The target is a CHAP domain-containing protein from Bacteroidota.

Target sequence: MKRIIFITTLLIMSIFSLTSKGQTLPPLNQKIVDYVKTVIGKKVDRGECWDLANRALTDNKAEWDGEYKYGTLLNPKKDEILPGDIIQFEKVKVVFKVGNTTTTEMMPHHTAIVYRVIEAGTYELAHQNTGFSGRKVGLSEFNLNNMVKGKIYFYRPEYKK

Starting binder sequence: MVELLSREGDRSRYRFYFREDGRDIIVNVIFTRSPGAPSFRMTAPDASDAIFEEAEAWILANQ

Predicted structure:
């Protein structure tokens, strides 16, 4: 990566060309992440949060119930959450503070795709129909430790068996 | 006590003005109305939980 800072200031086509070596996504997860990359900043279908998940799964031929069971339900105490996994939020409240400023966010029924795993319990999520993105796909950070109320469900997308 | 700052489709922005312990507390709210799944993002310096609950209750009651 000699002179990367110099060259990357001009043009970074691969923002972080060094990835965690030896870490490989399941193929369907990778296809979902690749799909999400193509739609950041764009409106998917009606612009609802569910539409993003529906289009990602459908276009990549995933097997699911067509409702809110997006694949195999994961146990976050046993299963590693991966980019391309899908999250359903039910009656979720998060609270976080930066300095003396508190932010509270409520998601009574919301769907997102894990775009990147920052660390265990902290994810960069892709979703639309949020307060910050409107009816366009946007990215935001979510930390499980900030959840004070509600339930979340993690799903591993699957191909037809 | 509350201002509607903007409305764009299903998204509304409010500003609430509270007085607590001699201080002015300002709560900024983004409310997204969605069938069956309304959502809130509320941000305020120095606000108590009670202030956030009051702002939420007002918005729900005035839809």

Nothing here is measured: all structures and effects on binding are computed predictions.

## Trial 1: Position 56

Swapping binder glutamate 56 to methionine leaves the ranking about level. Either side chain rests against target Met106, and a new salt bridge between binder Glu53 and target Lys93 brings no net gain. The starting binder remains the parent sequence.

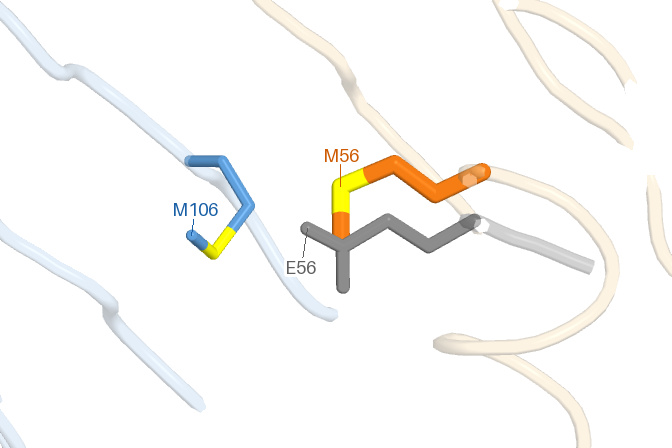
Glutamate 56 to methionine beside target Met106, with the old side chain gray, the new one orange and target residues blue. Throughout, dashed lines are the polar contacts of just the one model drawn; the text counts only contacts that most of the models share.

## Trial 2: Position 44

Changing binder alanine 44 to tyrosine decreases predicted affinity. Ala44, in a loop, forms a backbone hydrogen bond with target Thr102. The variant cannot be placed reliably on the target, so the cause is unclear, and the swap is dropped.

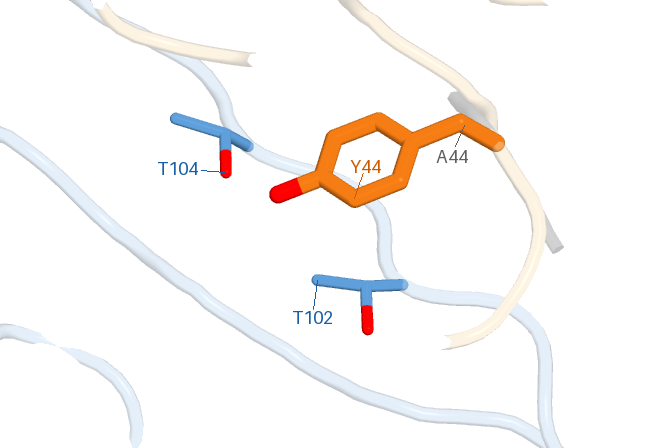
Alanine 44 to tyrosine, overlaid on the earlier pose near target Thr102 and Thr104.

## Trial 3: Positions 40 and 42

With phenylalanine 40 to aspartate and methionine 42 to leucine, the binder ranks lower. The original residues, in its fourth strand, make backbone hydrogen bonds and packing contacts with target Met106 and Thr104, respectively. No dependable pose emerges for the variant. A charge may be unwelcome beside nonpolar Met106, but neither swap is tested alone, and neither is kept.

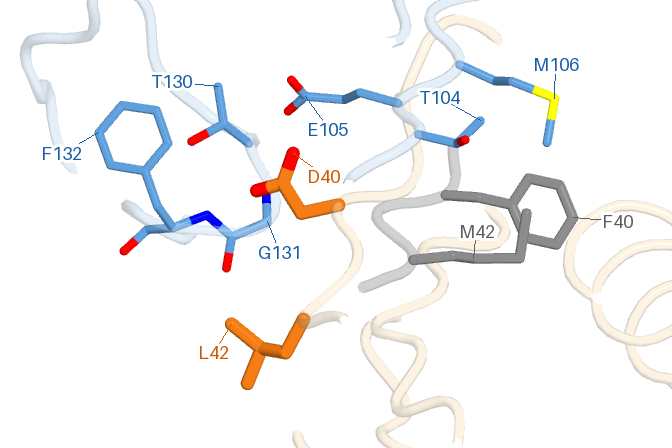
Phenylalanine 40 to aspartate and methionine 42 to leucine, overlaid on the earlier pose near target Thr104 and Met106.

## Trial 4: Positions 39 and 41

A binder carrying serine 39 to arginine and arginine 41 to glutamine outperforms the parent sequence in silico. Binder Ser39 only grazes the target, whereas Arg39 lies against target Thr103. Binder Gln41 gives up the packing on Thr103 and the salt bridge to target Glu105 that Arg41 provides.

The pose also shifts, so the backbone of binder Phe40 pairs with target Thr104 instead of Met106. Moving the arginine along the strand may favor this new alignment, although the swaps' effects cannot be separated. Both are carried forward.

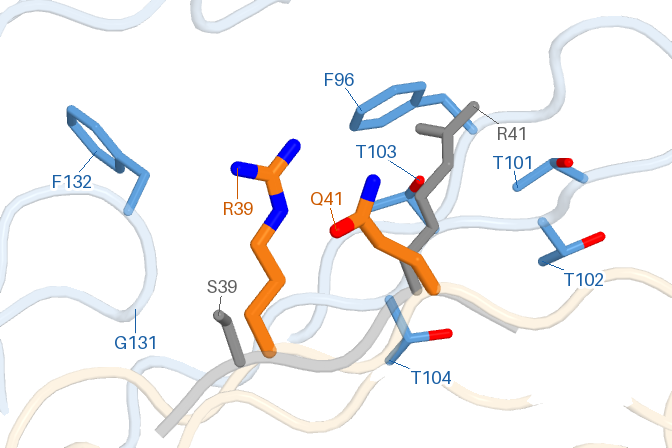
Serine 39 to arginine and arginine 41 to glutamine near target Thr101 to Thr104, with the old binder overlaid on the new pose.

## Trial 5: Position 40

Predicted affinity decreases sharply on swapping binder phenylalanine 40 to arginine. The Phe40 ring sits against target Met106, a hydrophobic contact that a charged side chain probably replaces poorly. The variant's placement is too uncertain to confirm this, and Phe40 stays.

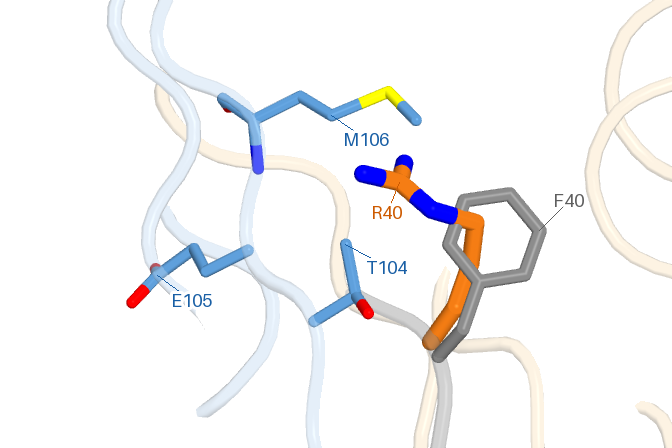
Phenylalanine 40 to arginine, overlaid on the earlier pose beside target Thr104, Glu105 and Met106.

## Trial 6: Positions 49 and 52

Aspartate 49 to glutamine and phenylalanine 52 to asparagine, both in the binder's helix, leave predicted affinity essentially unchanged. Position 49 loses a marginal contact with target Lys97, and Asn52 only brushes target Thr102, where Phe52 packs. These losses carry no evident net cost, and the parent sequence stands.

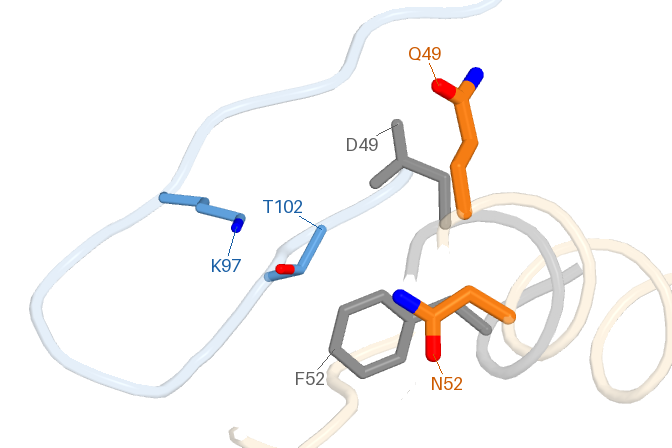
Aspartate 49 to glutamine and phenylalanine 52 to asparagine, with target Lys97 and Thr102.

## Trial 7: Positions 35 and 44

The binder ranks about the same with proline 35 to lysine and alanine 44 to phenylalanine. Before and after, these loop positions merely skim target Asn129 and Asn100, respectively. Binder Ala37 gains a backbone hydrogen bond to Asn129 while binder Phe52 loses its packing against target Thr102, changes that may offset each other. Neither swap is retained.

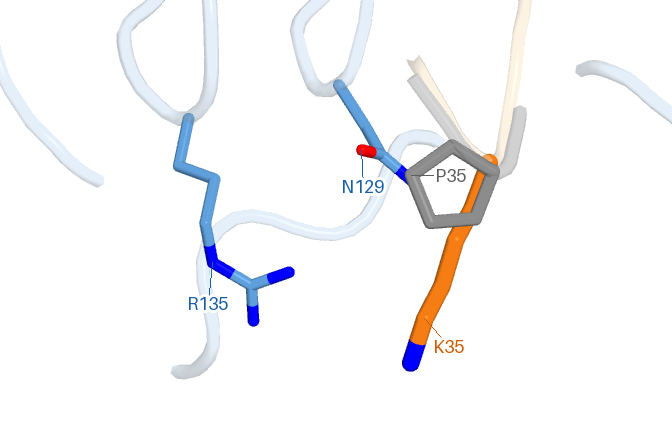
Proline 35 to lysine, with target Asn129 and Arg135.

## Trial 8: Position 38

Swapping binder proline 38 to histidine increases predicted affinity greatly. The backbone hydrogen bond to target Met106 persists, though packing against it lessens. The gains lie nearby: binder Pro35 meets target Asn129, binder Gly36 forms a backbone hydrogen bond with it, and binder Arg39 reaches target Glu105.

Proline restricts the backbone and lacks an amide hydrogen, so its removal may let the strand and preceding loop settle against the target. His38 joins the parent sequence.

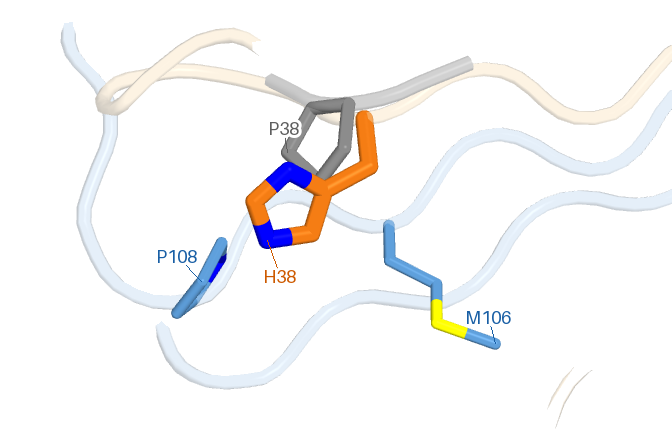
Proline 38 to histidine, with target Met106 and Pro108.

## Trial 9: Position 52

With phenylalanine 52 to threonine, the binder underperforms in silico. Position 52 no longer contacts target Thr102, and binder Thr43 and Ala44 lose their hold on the target's Asn100–Thr101 segment. Since asparagine is tolerated here in trial 6, alongside another swap, losing the ring may not be the whole explanation. Threonine's branched side chain may also suit the helix poorly. Phe52 is retained.

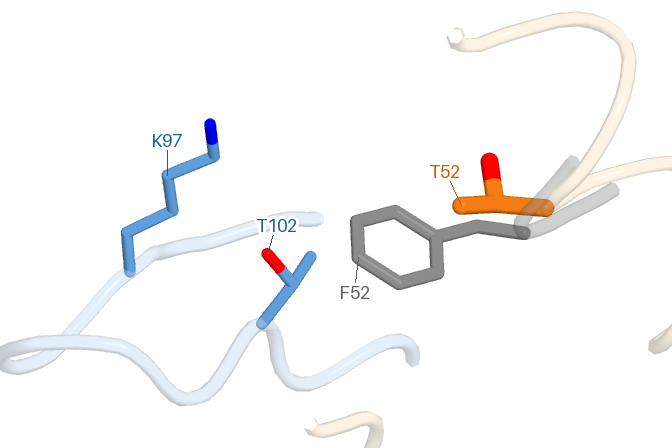
Phenylalanine 52 to threonine, with target Lys97 and Thr102.

## Trial 10: Positions 37 and 40

Combining alanine 37 to serine with phenylalanine 40 to tyrosine gives a binder that ranks lower. The pose shifts, and the backbone at position 40 pairs with target Met106 instead of Thr104. Binder Arg39 gains contact with target Met107 and His110, but the binder's Ser34–Gly36 loop loses contacts with target Asn129 and Thr130. That loss plausibly outweighs the gain, though neither swap can be singled out. Both are discarded.

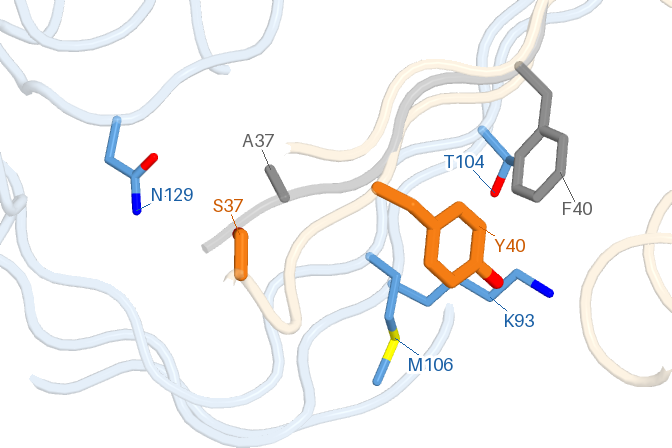
Alanine 37 to serine and phenylalanine 40 to tyrosine near target Thr104, Met106 and Asn129, with the old binder overlaid on the new pose.

## Trial 11: Position 37

Predicted affinity increases on changing binder alanine 37 to leucine. Alanine hardly reaches the target from this loop, while leucine nestles against target Glu105, Met107 and Thr130, apparently filling space that a methyl group leaves open. Binder Ser34 also gains a hydrogen bond to the backbone of target Gly131, and binder Arg39 meets target Phe132. Leu37 is carried forward.

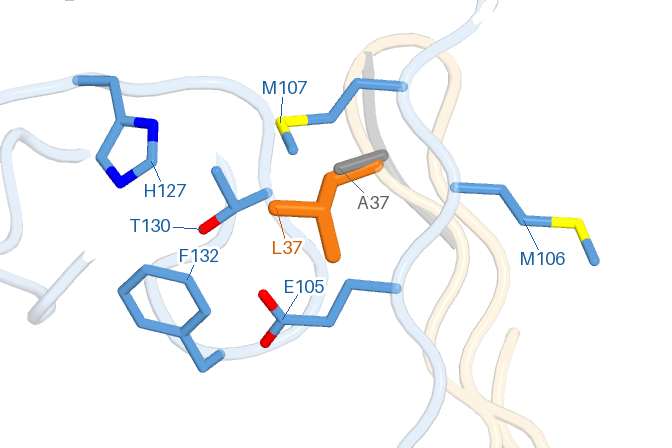
Alanine 37 to leucine, with target Glu105, Met107, Thr130 and Phe132.

## Trial 12: Positions 32 and 35

Threonine 32 to phenylalanine and proline 35 to glutamate together make the binder rank higher. Phe32, in the third strand, lies against target Gly131 as threonine does. Glu35 trades packing on target Asn129 for a salt bridge with target Arg135, despite the like charge of target Glu48 nearby.

Binder Ser34 and Leu37 gain hydrogen bonds to Asn129, and Leu37 reaches target His110. Ser34 loses its bond to Gly131, and binder Leu60 leaves target Met106. The salt bridge and tighter loop may explain the net gain, and both swaps enter the parent sequence.

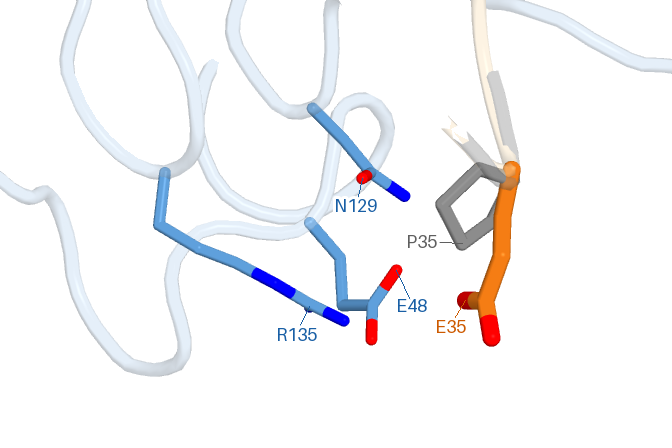
Proline 35 to glutamate, with target Glu48, Asn129 and Arg135.

## Trial 13: Positions 32 and 37

The binder with phenylalanine 32 to leucine and leucine 37 to glutamine ranks far lower. It adopts a different pose, with position 32 on target Thr130 instead of Gly131. Gln37 lies by target Pro108 and His109, abandoning leucine's site around target Met107 and Phe132 and its backbone bonds to Asn129 and Gly131. Losing that anchor is a likely cause, though the other swap may contribute. Neither is kept.

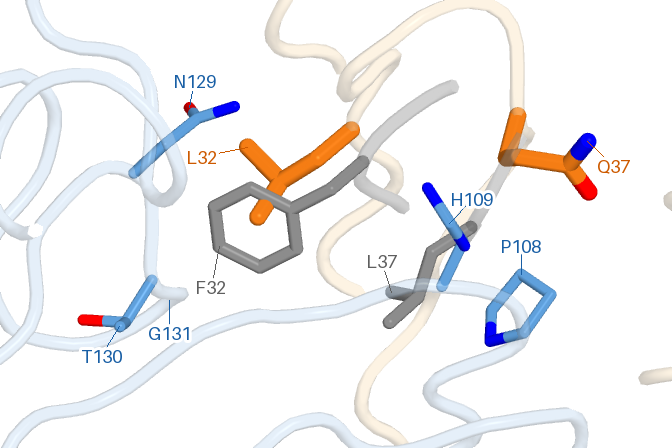
Phenylalanine 32 to leucine and leucine 37 to glutamine near target Pro108, His109 and Thr130, with the old binder overlaid on the new pose.

## Trial 14: Positions 35 and 39

Swapping binder glutamate 35 to glutamine and arginine 39 to histidine decreases predicted affinity steeply. The salt bridges to target Arg135 and Glu105 both disappear. His39 hydrogen-bonds to Glu105 but falls short of target Thr103 and Phe132, and binder Ser34 loses a hydrogen bond to target Asn129. The result suggests that charge pairing matters, without showing which pair matters more. The parent sequence is unchanged.

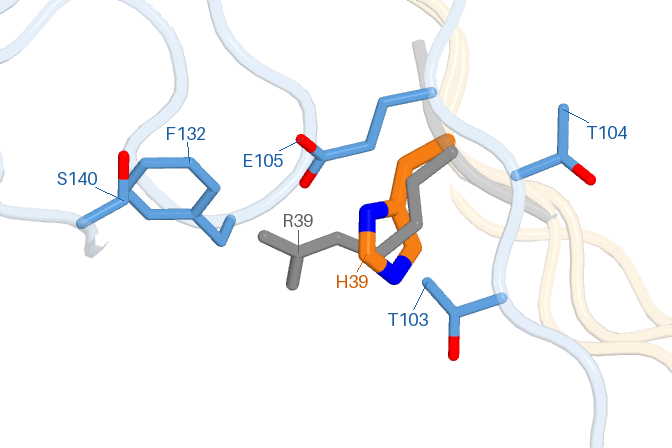
Arginine 39 to histidine, with target Thr103, Glu105 and Phe132.

## Trial 15: Position 40

The swap of binder phenylalanine 40 to tryptophan underperforms in silico. Tryptophan preserves the contacts with target Thr104 and Met106, and binder Gln41 gains a hydrogen bond to target Thr103. However, binder Phe52 and Glu56 lose contact with target Thr102 and Thr104, respectively, suggesting that the larger ring displaces the helix. The swap is dropped.

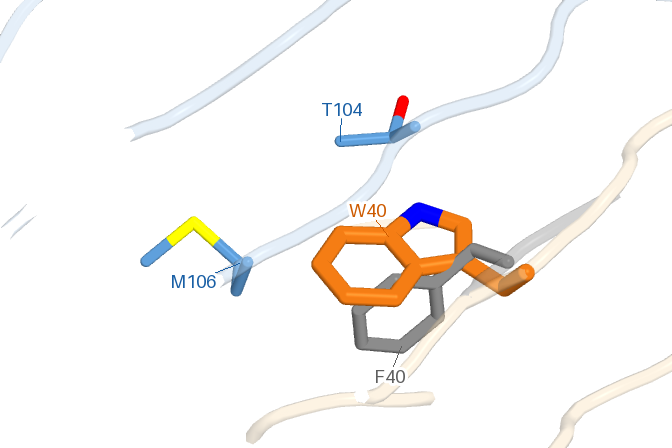
Phenylalanine 40 to tryptophan, with target Thr104 and Met106.

## Trial 16: Position 37

Changing binder leucine 37 to serine decreases predicted affinity. Serine keeps the backbone bonds to target Asn129 and Gly131 and adds a hydrogen bond to target Glu105, but no longer packs against Glu105, Met107 or Phe132. A polar contact appears not to replace leucine's nonpolar bulk, and Leu37 stays.

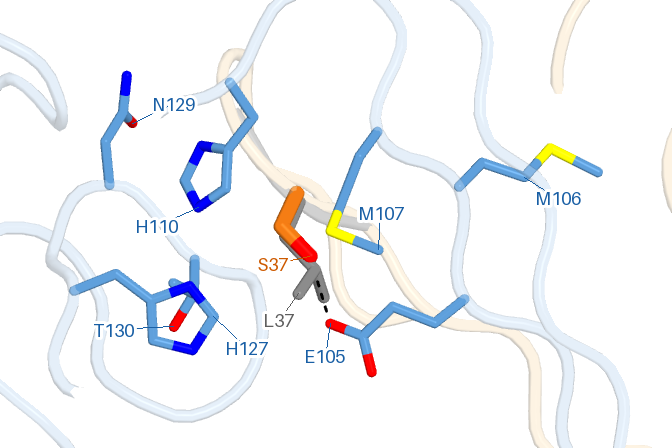
Leucine 37 to serine, with target Glu105, Met107, His110 and Thr130.

## What the predictions favor

The best design is that of trial 12, which also carries the swaps from trials 4, 8 and 11. It ranks far higher than the starting binder, and its interface is predicted with confidence.

Final binder sequence: MVELLSREGDRSRYRFYFREDGRDIIVNVIFFRSEGLHRFQMTAPDASDAIFEEAEAWILANQ

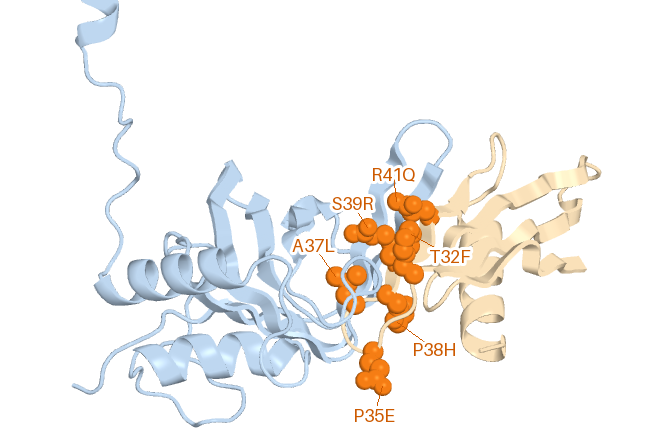
The final complex, with the target pale blue, the binder pale orange and side chains that differ from the start as orange spheres.

The predictions favor a binder that pairs its backbone at positions 38, 40, 42 and 44 with target Met106, Thr104, Thr102 and Asn100, while the preceding loop holds target Asn129 to Gly131. On the binder, they favor nonpolar leucine at 37, histidine over proline at 38, and phenylalanine at 40. Binder Glu35 and Arg39 complement the charges of target Arg135 and Glu105, and binder Phe32 covers target Gly131, though these are tested only in paired swaps. From the helix, binder Phe52 and Glu56 add contacts with target Thr102 and Thr104.

The predictions disfavor a polar residue at binder position 37, a charge or larger ring at 40, threonine at 52, and removing the charges at 35 and 39 together.